Designing an antibody Fv against a putative pterin-4-alpha-carbinolamine dehydratase

The target, a putative pterin-4-alpha-carbinolamine dehydratase from Anaerolinea thermolimosa: MPDLHLMKCVPCHGQVLPLTRDEITSLLPQVGTWNLVEERGELRLQRRVKTSGFRGAIKLANQIAEIAEQEDHHPSMLVEYGWLTITWWTHAIGGLHKNDFIMAAKTDQLIEDLR

The starting Fv, with heavy (HC) and light (LC) chains each numbered sequentially: VH: EVKLVESGGGLVQPGGSLKLSCATSGFTFSKYNMYWVRQNSEKRLEWVAFISNNGSIIFYADIVKGRFTISRDNAKNTLYLQMSRLKSEDTAMYYCTRELELKGFSKEINHIFKDWGQGTLVTVSA VL: DIQMTQTTSSLSASLGDRVTISCRASQDVSDDLNWYQQKPDGTVKLLIFYAFARPSGVPSRFSGSGSGTDYSLTISNLEQEDIATYFCQQSHSLPLTFGGGTKLEIL

Predicted starting complex, target first:
């Protein structure tokens, strides 16, 4: 499998189908820190990251926002005292696209680089 | 809120018949695949039957095939299990379950029991 | 038929512990492995599906792992409400089959 964190997101429109279960299973090993979660029938990639207080969570969220703008693919984020929960999925297709795995891997690299 | 409420259980003699119902609410029943699952006195869970959302696909566990009939009435939002020629080993708590909905191509039928009712007890005793 | 085995029928642990419950399939189930929680009052809840995935409303302290024939459910930071019996189930092939369950008690 090519290194996901080095790949670029591609434009995704509503005619594109969500990844199949087999495709998801082949990609999951590269984003092992992420959890596969279901919300209203839609699969999503989610990671809850420990941060230094509330300001640490905000700082990390802003850094993730930068890579989201660069790739034109955006997550939801929940900021809590000492935690940031990041969730990737593709709204236009109501599920997971390879872009979501690419962004999860880039998020992992960002977090690793900050340590 | 998804609700599944089983009824129709009771005490019956071997060879007897019983019809279970599962009244559903809180979701569009006709869009969901449904199951019956039972739990015996030793607490073992056992799949009994499956019916697809429109009723076109039906599967049975071998041990109930020919004796039990699963059906649904989508106008009444109700799932049924008609049980005939009951045996002592059919004694169990019977649960109605709704399949997990996953959007996309990878799952017409996934066999994941997302929502469970409270169960209805069937006792087959001489 | 695929037989599902949970060799540990009963497990005792303390609040805050990390516990792992094992499940073995008699043949490869390709991550078509689900976990259920049954509370003492009989209510049943889906915890994990596809070996790893967590449905909405399930706390993040529940996680699944494994592949092929060997799977596990891990409960981190054990809480009082986690007193229950835990069942694995394969959704790979008919007939759908369950493990025998693992009863978790808190000391």
């Amino acid at each position: 499998m090519p290194d996901l964190h080095l790949m670029k997101c591609v434009p995704c429109h509503g005619q594109v189908l969500p990844l199949t279960r087999d495709e998801i299973t082949s990609l999951l090993p590269q984003v092992g820190t992420w959890n596969l979660v279901e919300e209203r029938g839609e699969l999503r990639l989610q990671r809850r990251v420990k941060t230094s207080g509330f300001r640490g969570a905000i700082k990390l969220a802003n850094q993730i926002a930068e890579i989201a703008e660069q790739e034109d693919h955006h997550p939801s984020m929940l900021v809590e005292y000492g935690w940031l929960t990041i969730t990737w999925w593709t709204h236009a297709i109501g599920g997971l696209h390879k872009n979501d795995f690419i962004m999860a891997a880039k998020t992992d690299q960002l977090i690793e680089d900050l340590r | 809120e998804v609700k599944l409420v089983e009824s129709g259980g009771g005490l019956v003699q071997p060879g007897g018949s019983l019809k279970l119902s599962c009244a559903t609410s809180g979701f569009t029943f006709s869009k969901y695949n449904m199951y019956w699952v039972r739990q015996n006195s030793e607490k073992r869970l056992e799949w009994v039957a499956f019916i697809s959302n429109n009723g076109s696909i039906i599967f049975y566990a071998d041990i109930v095939k020919g004796r039990f009939t699963i059906s649904r009435d989508n106008a009444k939002n109700t799932l049924y299990l008609q049980m005939s020629r009951l045996k002592s080993e059919d004694t169990a708590m019977y649960y109605c379950t709704r399949e997990l909905e996953l959007k996309g191509f990878s799952k017409e039928i996934n066999h994941i029991f997302k929502d469970w009712g409270q169960g209805t007890l069937v006792t087959v005793s001489a | 038929d695929i037989q599902m085995t949970q060799t540990t029928s009963s497990l005792s642990a303390s609040l805050g512990d990390r516990v792992t419950i094992s499940c073995r399939a008699s043949q490869d189930v390709s991550d078509d492995l689900n976990w259920y929680q049954q509370k003492p009052d009989g209510t049943v809840k889906l915890l994990i599906f596809y070996a790893f995935a967590r449905p909405s409303g399930v706390p993040s302290r529940f996680s699944g792992s494994g592949s092929g024939t060997d799977y596990s459910l891990t409960i981190s930071n054990l809480e009082q409400e986690d007193i229950a019996t835990y069942f694995c189930q394969q959704s790979h092939s008919l007939p759908l089959t369950f493990g025998g369950g693992t009863k978790l008690e808190i000391l």

All structures and binding outcomes here are computational predictions, and none comes from an experiment.

1. What does LC S30Q/Y50D do to the starting design? Computed binding goes down sharply, and the mutant is dropped. In the starting design, LC Y50 rests against target R21, which LC S30 only grazes. The mutant cannot be placed reliably, so its contacts are unknown. Aspartate might seem a natural partner for arginine, but it lacks the broad ring of tyrosine, whose loss may matter here.

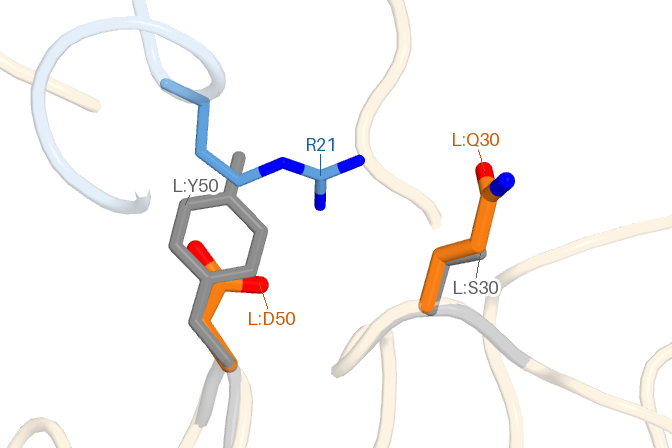
LC S30Q/Y50D overlaid on the earlier pose near target R21, with old side chains gray, new ones orange and target residues blue, as in all close-ups. Here and below, any dashes link polar atoms that lie close in one sampled model; the text counts only contacts that most of the models share.

2. How does HC G104R/F105W with LC S56K fare? Computed binding stays about level, so the starting design remains the working design. HC R104 reaches target P18 and I93, hydrogen bonding to the I93 backbone, and HC W105 meets target R21, I24 and L43. LC K56 gains a salt bridge to target E39 but sits near the positive R40. That repulsion may offset some of the added contact.

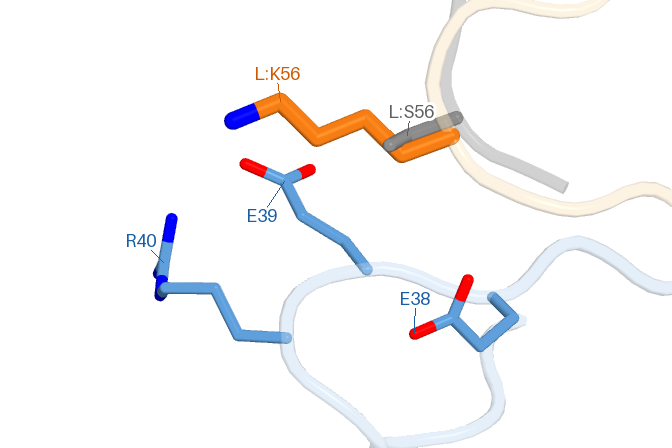
LC S56K with target E38, E39 and R40.

3. What comes of LC S30K/R54L? Computed binding goes up, and this mutant becomes the working design. The backbone of LC K30 hydrogen bonds to target R21. LC L54 keeps the backbone bonds to target L36 and E38 and adds contact with V37, a suitably nonpolar neighbor for leucine. LC S56 also gains a hydrogen bond to target E39. Either mutation could be responsible for the rise.

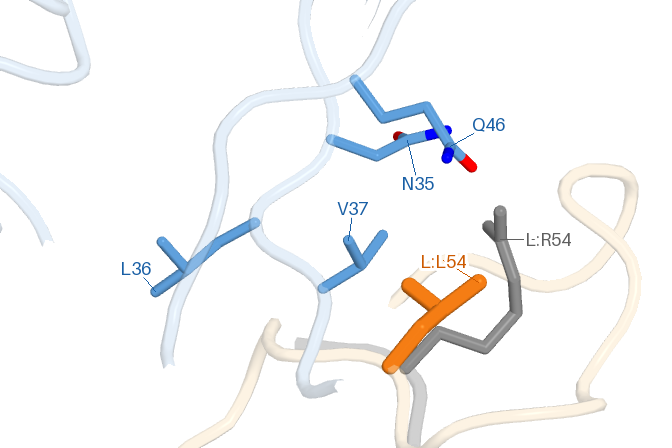
LC R54L with target N35, L36, V37 and Q46.

4. Does HC I57K/S106P with LC P55A make a difference? It sends computed binding up, and all three mutations are kept. Neither HC position holds a lasting contact with the target before or after, and LC A55 skims target E38 much as the proline did. The neighboring LC S56 now lies against target E38. Altered loop shape or stiffness might contribute, but the contacts explain little.

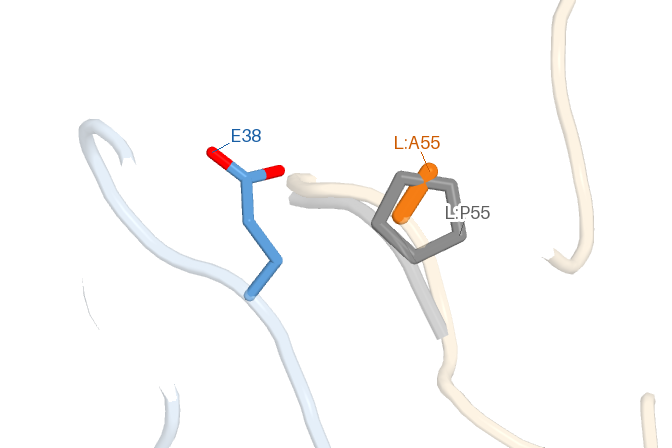
LC P55A with target E38.

5. What happens with HC L100K/G104S? A steep fall in computed binding leaves the working design as it was. HC L100 had lightly touched target E38, and HC G104 target P18, but the mutant has no dependable pose. A lysine near a glutamate looks attractive on paper, yet slight target contact does not guarantee that a loop residue can be freely replaced.

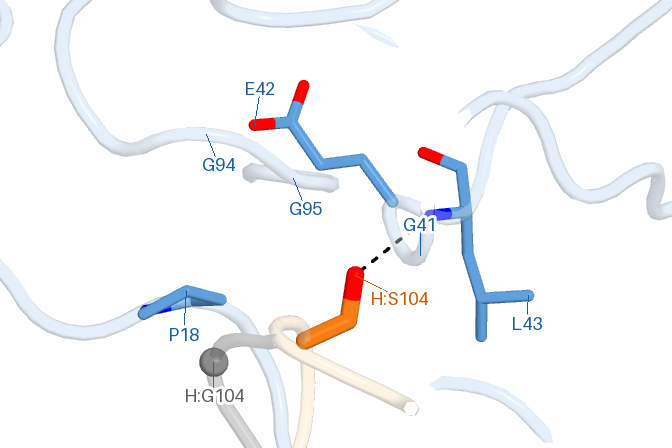
HC G104S with target P18, G41, E42, L43, G94 and G95.

6. Where does HC K103E/G104T with LC S56G lead? Computed binding goes down, and the mutant is set aside. HC E103 keeps the backbone bond to target G41, but loses the lysine's bond to the R40 backbone and puts a negative charge by target E42. LC G56 retains its backbone bonds to target E38 while giving up the serine's other contacts with E38 and E39. HC T104 makes only glancing contact, and HC F105 leaves target L43. A new salt bridge from HC K114 to target E38 apparently cannot compensate.

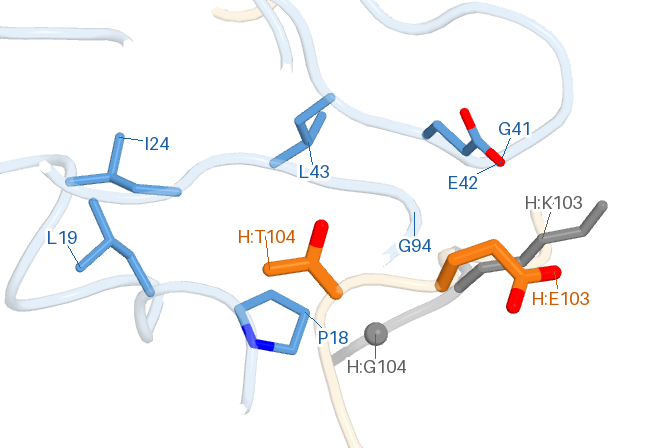
HC K103E/G104T with target P18, L19, I24, G41, E42, L43 and G94.

7. What is the effect of HC L100S with LC F52L/S56L? Computed binding goes down by a wide margin, and nothing is kept. With no trustworthy pose, only the old contacts are known: LC F52 lay against target L28 and L36, and LC S56 hydrogen bonded to target E38 and E39. Leucine cannot supply serine's hydroxyl. HC L100 is again replaced in a mutant that loses its pose, which casts suspicion on that change without isolating it.

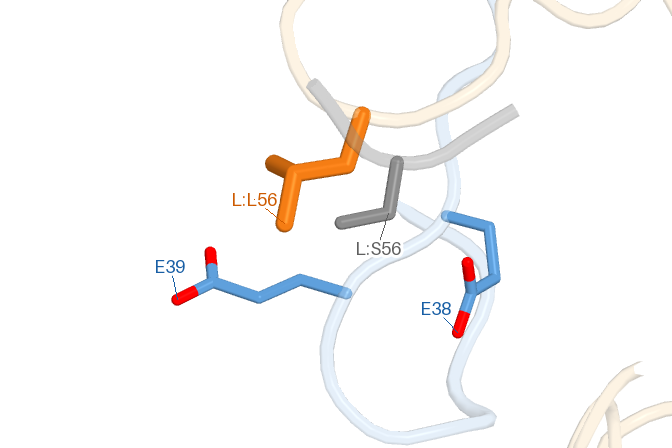
LC S56L with target E38 and E39.

8. How does HC E101H with LC F52V compare? Up goes computed binding, making this the working design. HC H101 grazes target G41 as the glutamate did, while HC K103 gains a salt bridge to target E42. Removing a negative charge near this acidic stretch of the target may help. The rise comes despite lost contacts: the smaller LC V52 scarcely reaches target L28 and L36, HC F105 leaves target L43, and LC S56 loses its bond to target E39.

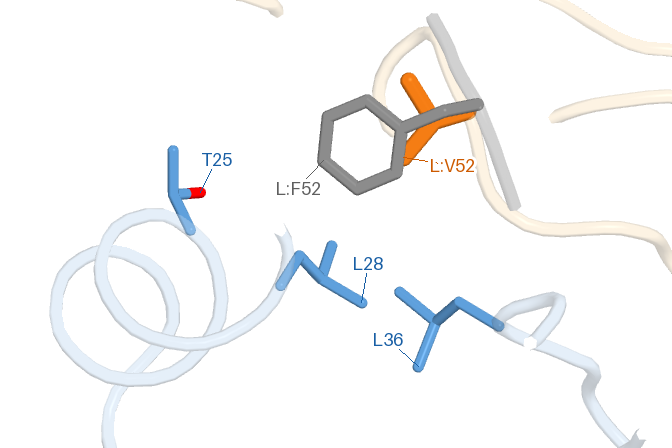
LC F52V with target T25, L28 and L36.

9. What follows from HC H101R/G104A with LC H92K? Computed binding goes up again, and the three mutations join the working design. The methyl group of HC A104 settles against the ring of target P18, a nonpolar contact that glycine hardly made. HC R101 still only brushes target G41, and LC 92 has no persistent target contact in either form. The alanine offers the most visible explanation, though it is not tested alone.

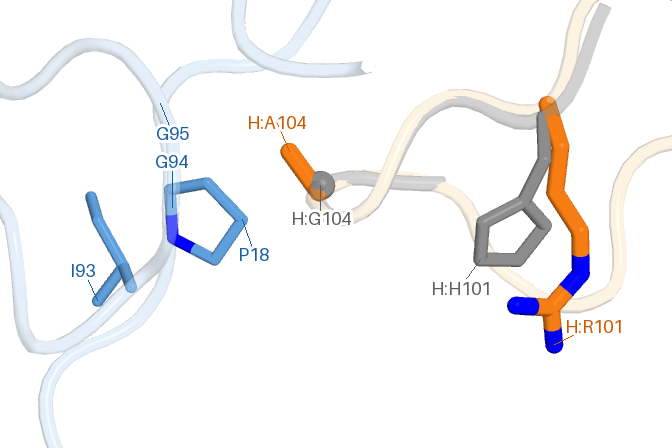
HC H101R/G104A with target P18, I93, G94 and G95.

10. What about HC R101F with LC L54R? Computed binding is essentially unchanged, and the working design stands. HC F101 stays at the fringe of target G41, and HC K103 picks up contact with target G94. LC R54 keeps the backbone bonds to target L36 and E38 and now leans on V37 just as leucine does. This suggests that HC 101 need not be positive and that LC 54 need not be leucine.

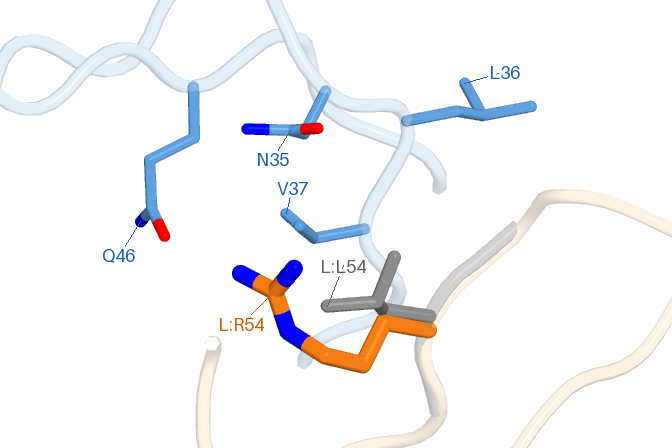
LC L54R with target N35, L36, V37 and Q46.

11. What does LC F49R/Y50M/L54E bring? It takes computed binding far down, and the mutant is discarded. No reliable pose emerges. The framework residue LC F49 had covered target E38 and L43, LC Y50 had met target R21, and LC L54 had lain beside target V37. Removing both aromatic rings and putting charges next to nonpolar target residues could each disrupt the fit.

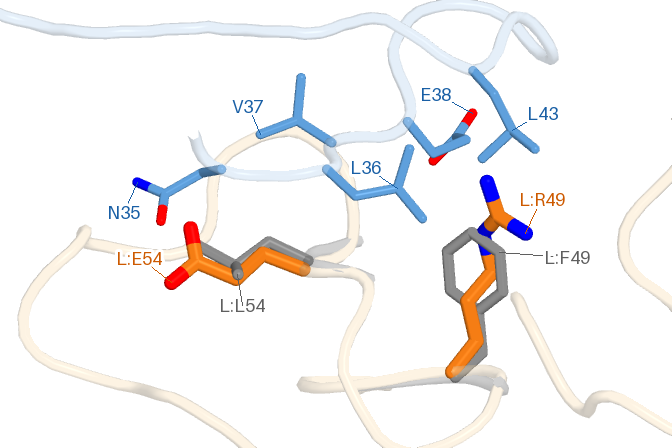
LC F49R/L54E overlaid on the earlier pose, with target N35, L36, V37, E38 and L43.

12. How does HC K103R with LC L54T/A55Q turn out? Computed binding goes down, so the working design is retained. HC R103 preserves the backbone bond to target G41 and the salt bridge to E42. LC Q55 adds a hydrogen bond to target E38, and the LC K30 backbone regains one to target R21. The shorter LC T54 keeps its backbone bonds but loses target V37. That loss may outweigh the new polar contacts, although the cause is uncertain.

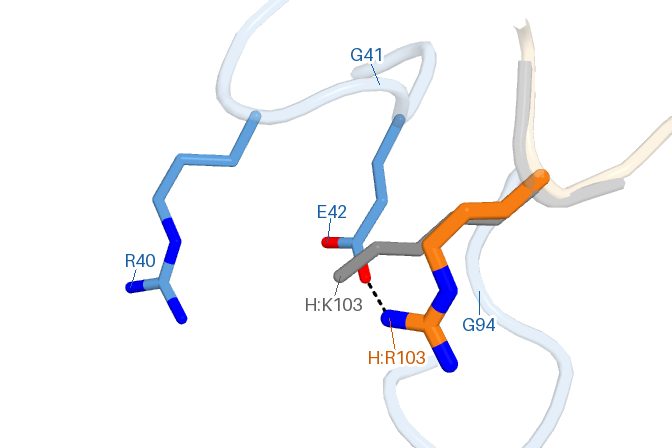
HC K103R with target R40, G41, E42 and G94.

13. Does HC K31E with LC V29I shift anything? Computed binding holds roughly steady, and the mutations are not adopted. Neither position engages the target consistently, before or after. Even a charge reversal seems to matter little at this distance from the interface.

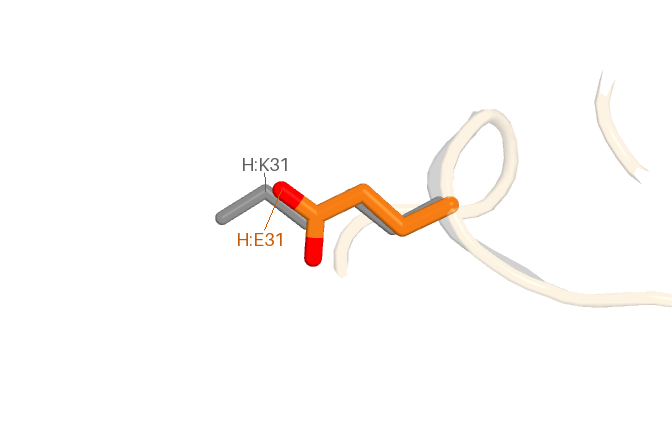
HC K31E, with no target residue near enough to draw.

14. What results from LC A53V/L54V/S56R? Computed binding drops heavily, and the mutant is passed over. LC V53 extends from target L36 to V37, and LC V54 keeps the leucine's contacts. LC R56 forms a salt bridge with target E39 but presses against the like-charged R40. Meanwhile HC L100 loses target E38 and HC L102 loses target L43. Extra bulk along the LC loop may shift the fit at the HC loop's expense.

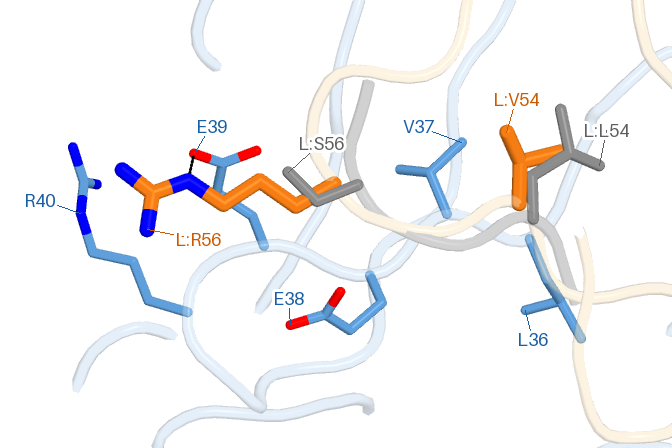
LC L54V/S56R with target L36, V37, E38, E39 and R40.

15. What does HC E108W with LC D31N/Y50R do? The result is a large fall in computed binding, and the working design stays. HC W108 spreads over target R21, I24, L36 and L43, where the glutamate only skimmed R21. However, LC N31 loses the backbone bond to target R21, and LC R50 sets a positive charge against that same arginine. With two acidic side chains also gone, the surroundings of target R21 probably become too positive.

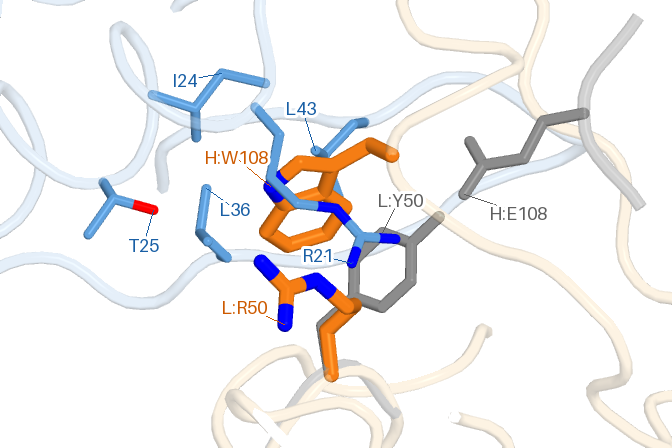
HC E108W and LC Y50R with target R21, I24, T25, L36 and L43, the old binder overlaid on the new pose.

16. How does HC L102S with LC D32Q fare? Computed binding goes down steeply, and neither mutation is kept. HC L102 had nestled against target G41 and L43, and LC D32 had formed a salt bridge with target R21. The mutant cannot be positioned with confidence. Serine offers little nonpolar surface and glutamine has no charge, so either loss, or both, could be responsible.

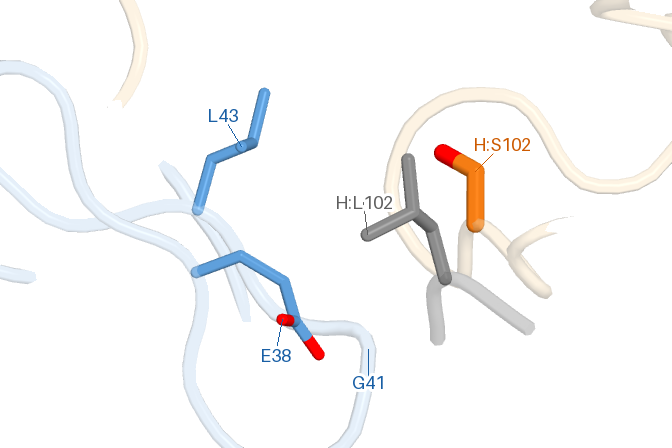
HC L102S with target E38, G41 and L43.

17. What comes of HC F105W with LC D31Y/Y50Q? Computed binding goes down, and the working design is unchanged. HC W105 keeps target T20 and R21 and reaches I24 and L43, but HC L102 loses L43, perhaps displaced by the larger ring. LC Y31 trades the backbone bond to target R21 for contact with T25. LC Q50 still meets target R21, though without an aromatic face, and HC E108 gains a salt bridge to it. The new contacts seem not to repay those given up.

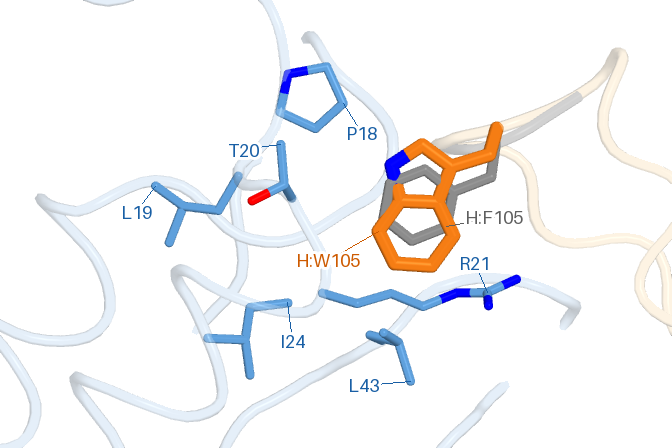
HC F105W with target P18, L19, T20, R21, I24 and L43.

The best design overall is the mutant from trial 9, carrying HC I57K/E101R/G104A/S106P and LC S30K/F52V/R54L/P55A/H92K. Its computed binding is far above that of the start, and its interface is predicted with confidence.

Its sequence: VH: EVKLVESGGGLVQPGGSLKLSCATSGFTFSKYNMYWVRQNSEKRLEWVAFISNNGSKIFYADIVKGRFTISRDNAKNTLYLQMSRLKSEDTAMYYCTRELRLKAFPKEINHIFKDWGQGTLVTVSA VL: DIQMTQTTSSLSASLGDRVTISCRASQDVKDDLNWYQQKPDGTVKLLIFYAVALASGVPSRFSGSGSGTDYSLTISNLEQEDIATYFCQQSKSLPLTFGGGTKLEIL

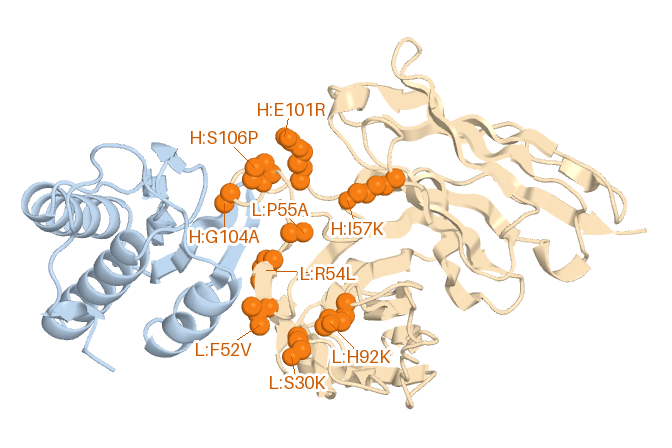
The final complex, with the target pale blue, the binder pale orange and side chains that differ from the start as orange spheres.

What does this target want from a binder? Because mutations were always made together, each preference is an inference. Around target R21, the predictions favor an acidic LC D32 for the salt bridge, LC D31 for its backbone bond, and aromatic rings at LC Y50 and HC F105. Along the target strand from L36 to E38, they favor backbone pairing through LC 54 and 56, with small side chains at LC A53 and S56 and a longer one, leucine or arginine, at LC 54 beside target V37.

LC F49, HC L100 and HC L102 supply nonpolar surface against target E38, G41 and L43. HC K103 bonds to the target G41 backbone and offers a positive charge to E42, while HC A104 fits against target P18.

The predictions argue against replacing LC Y50 or HC L100, since every mutant that does so loses computed binding. They also discourage positive charge beside target R21 or R40, negative charge beside target E42, and added bulk that costs HC L102 its contact with target L43.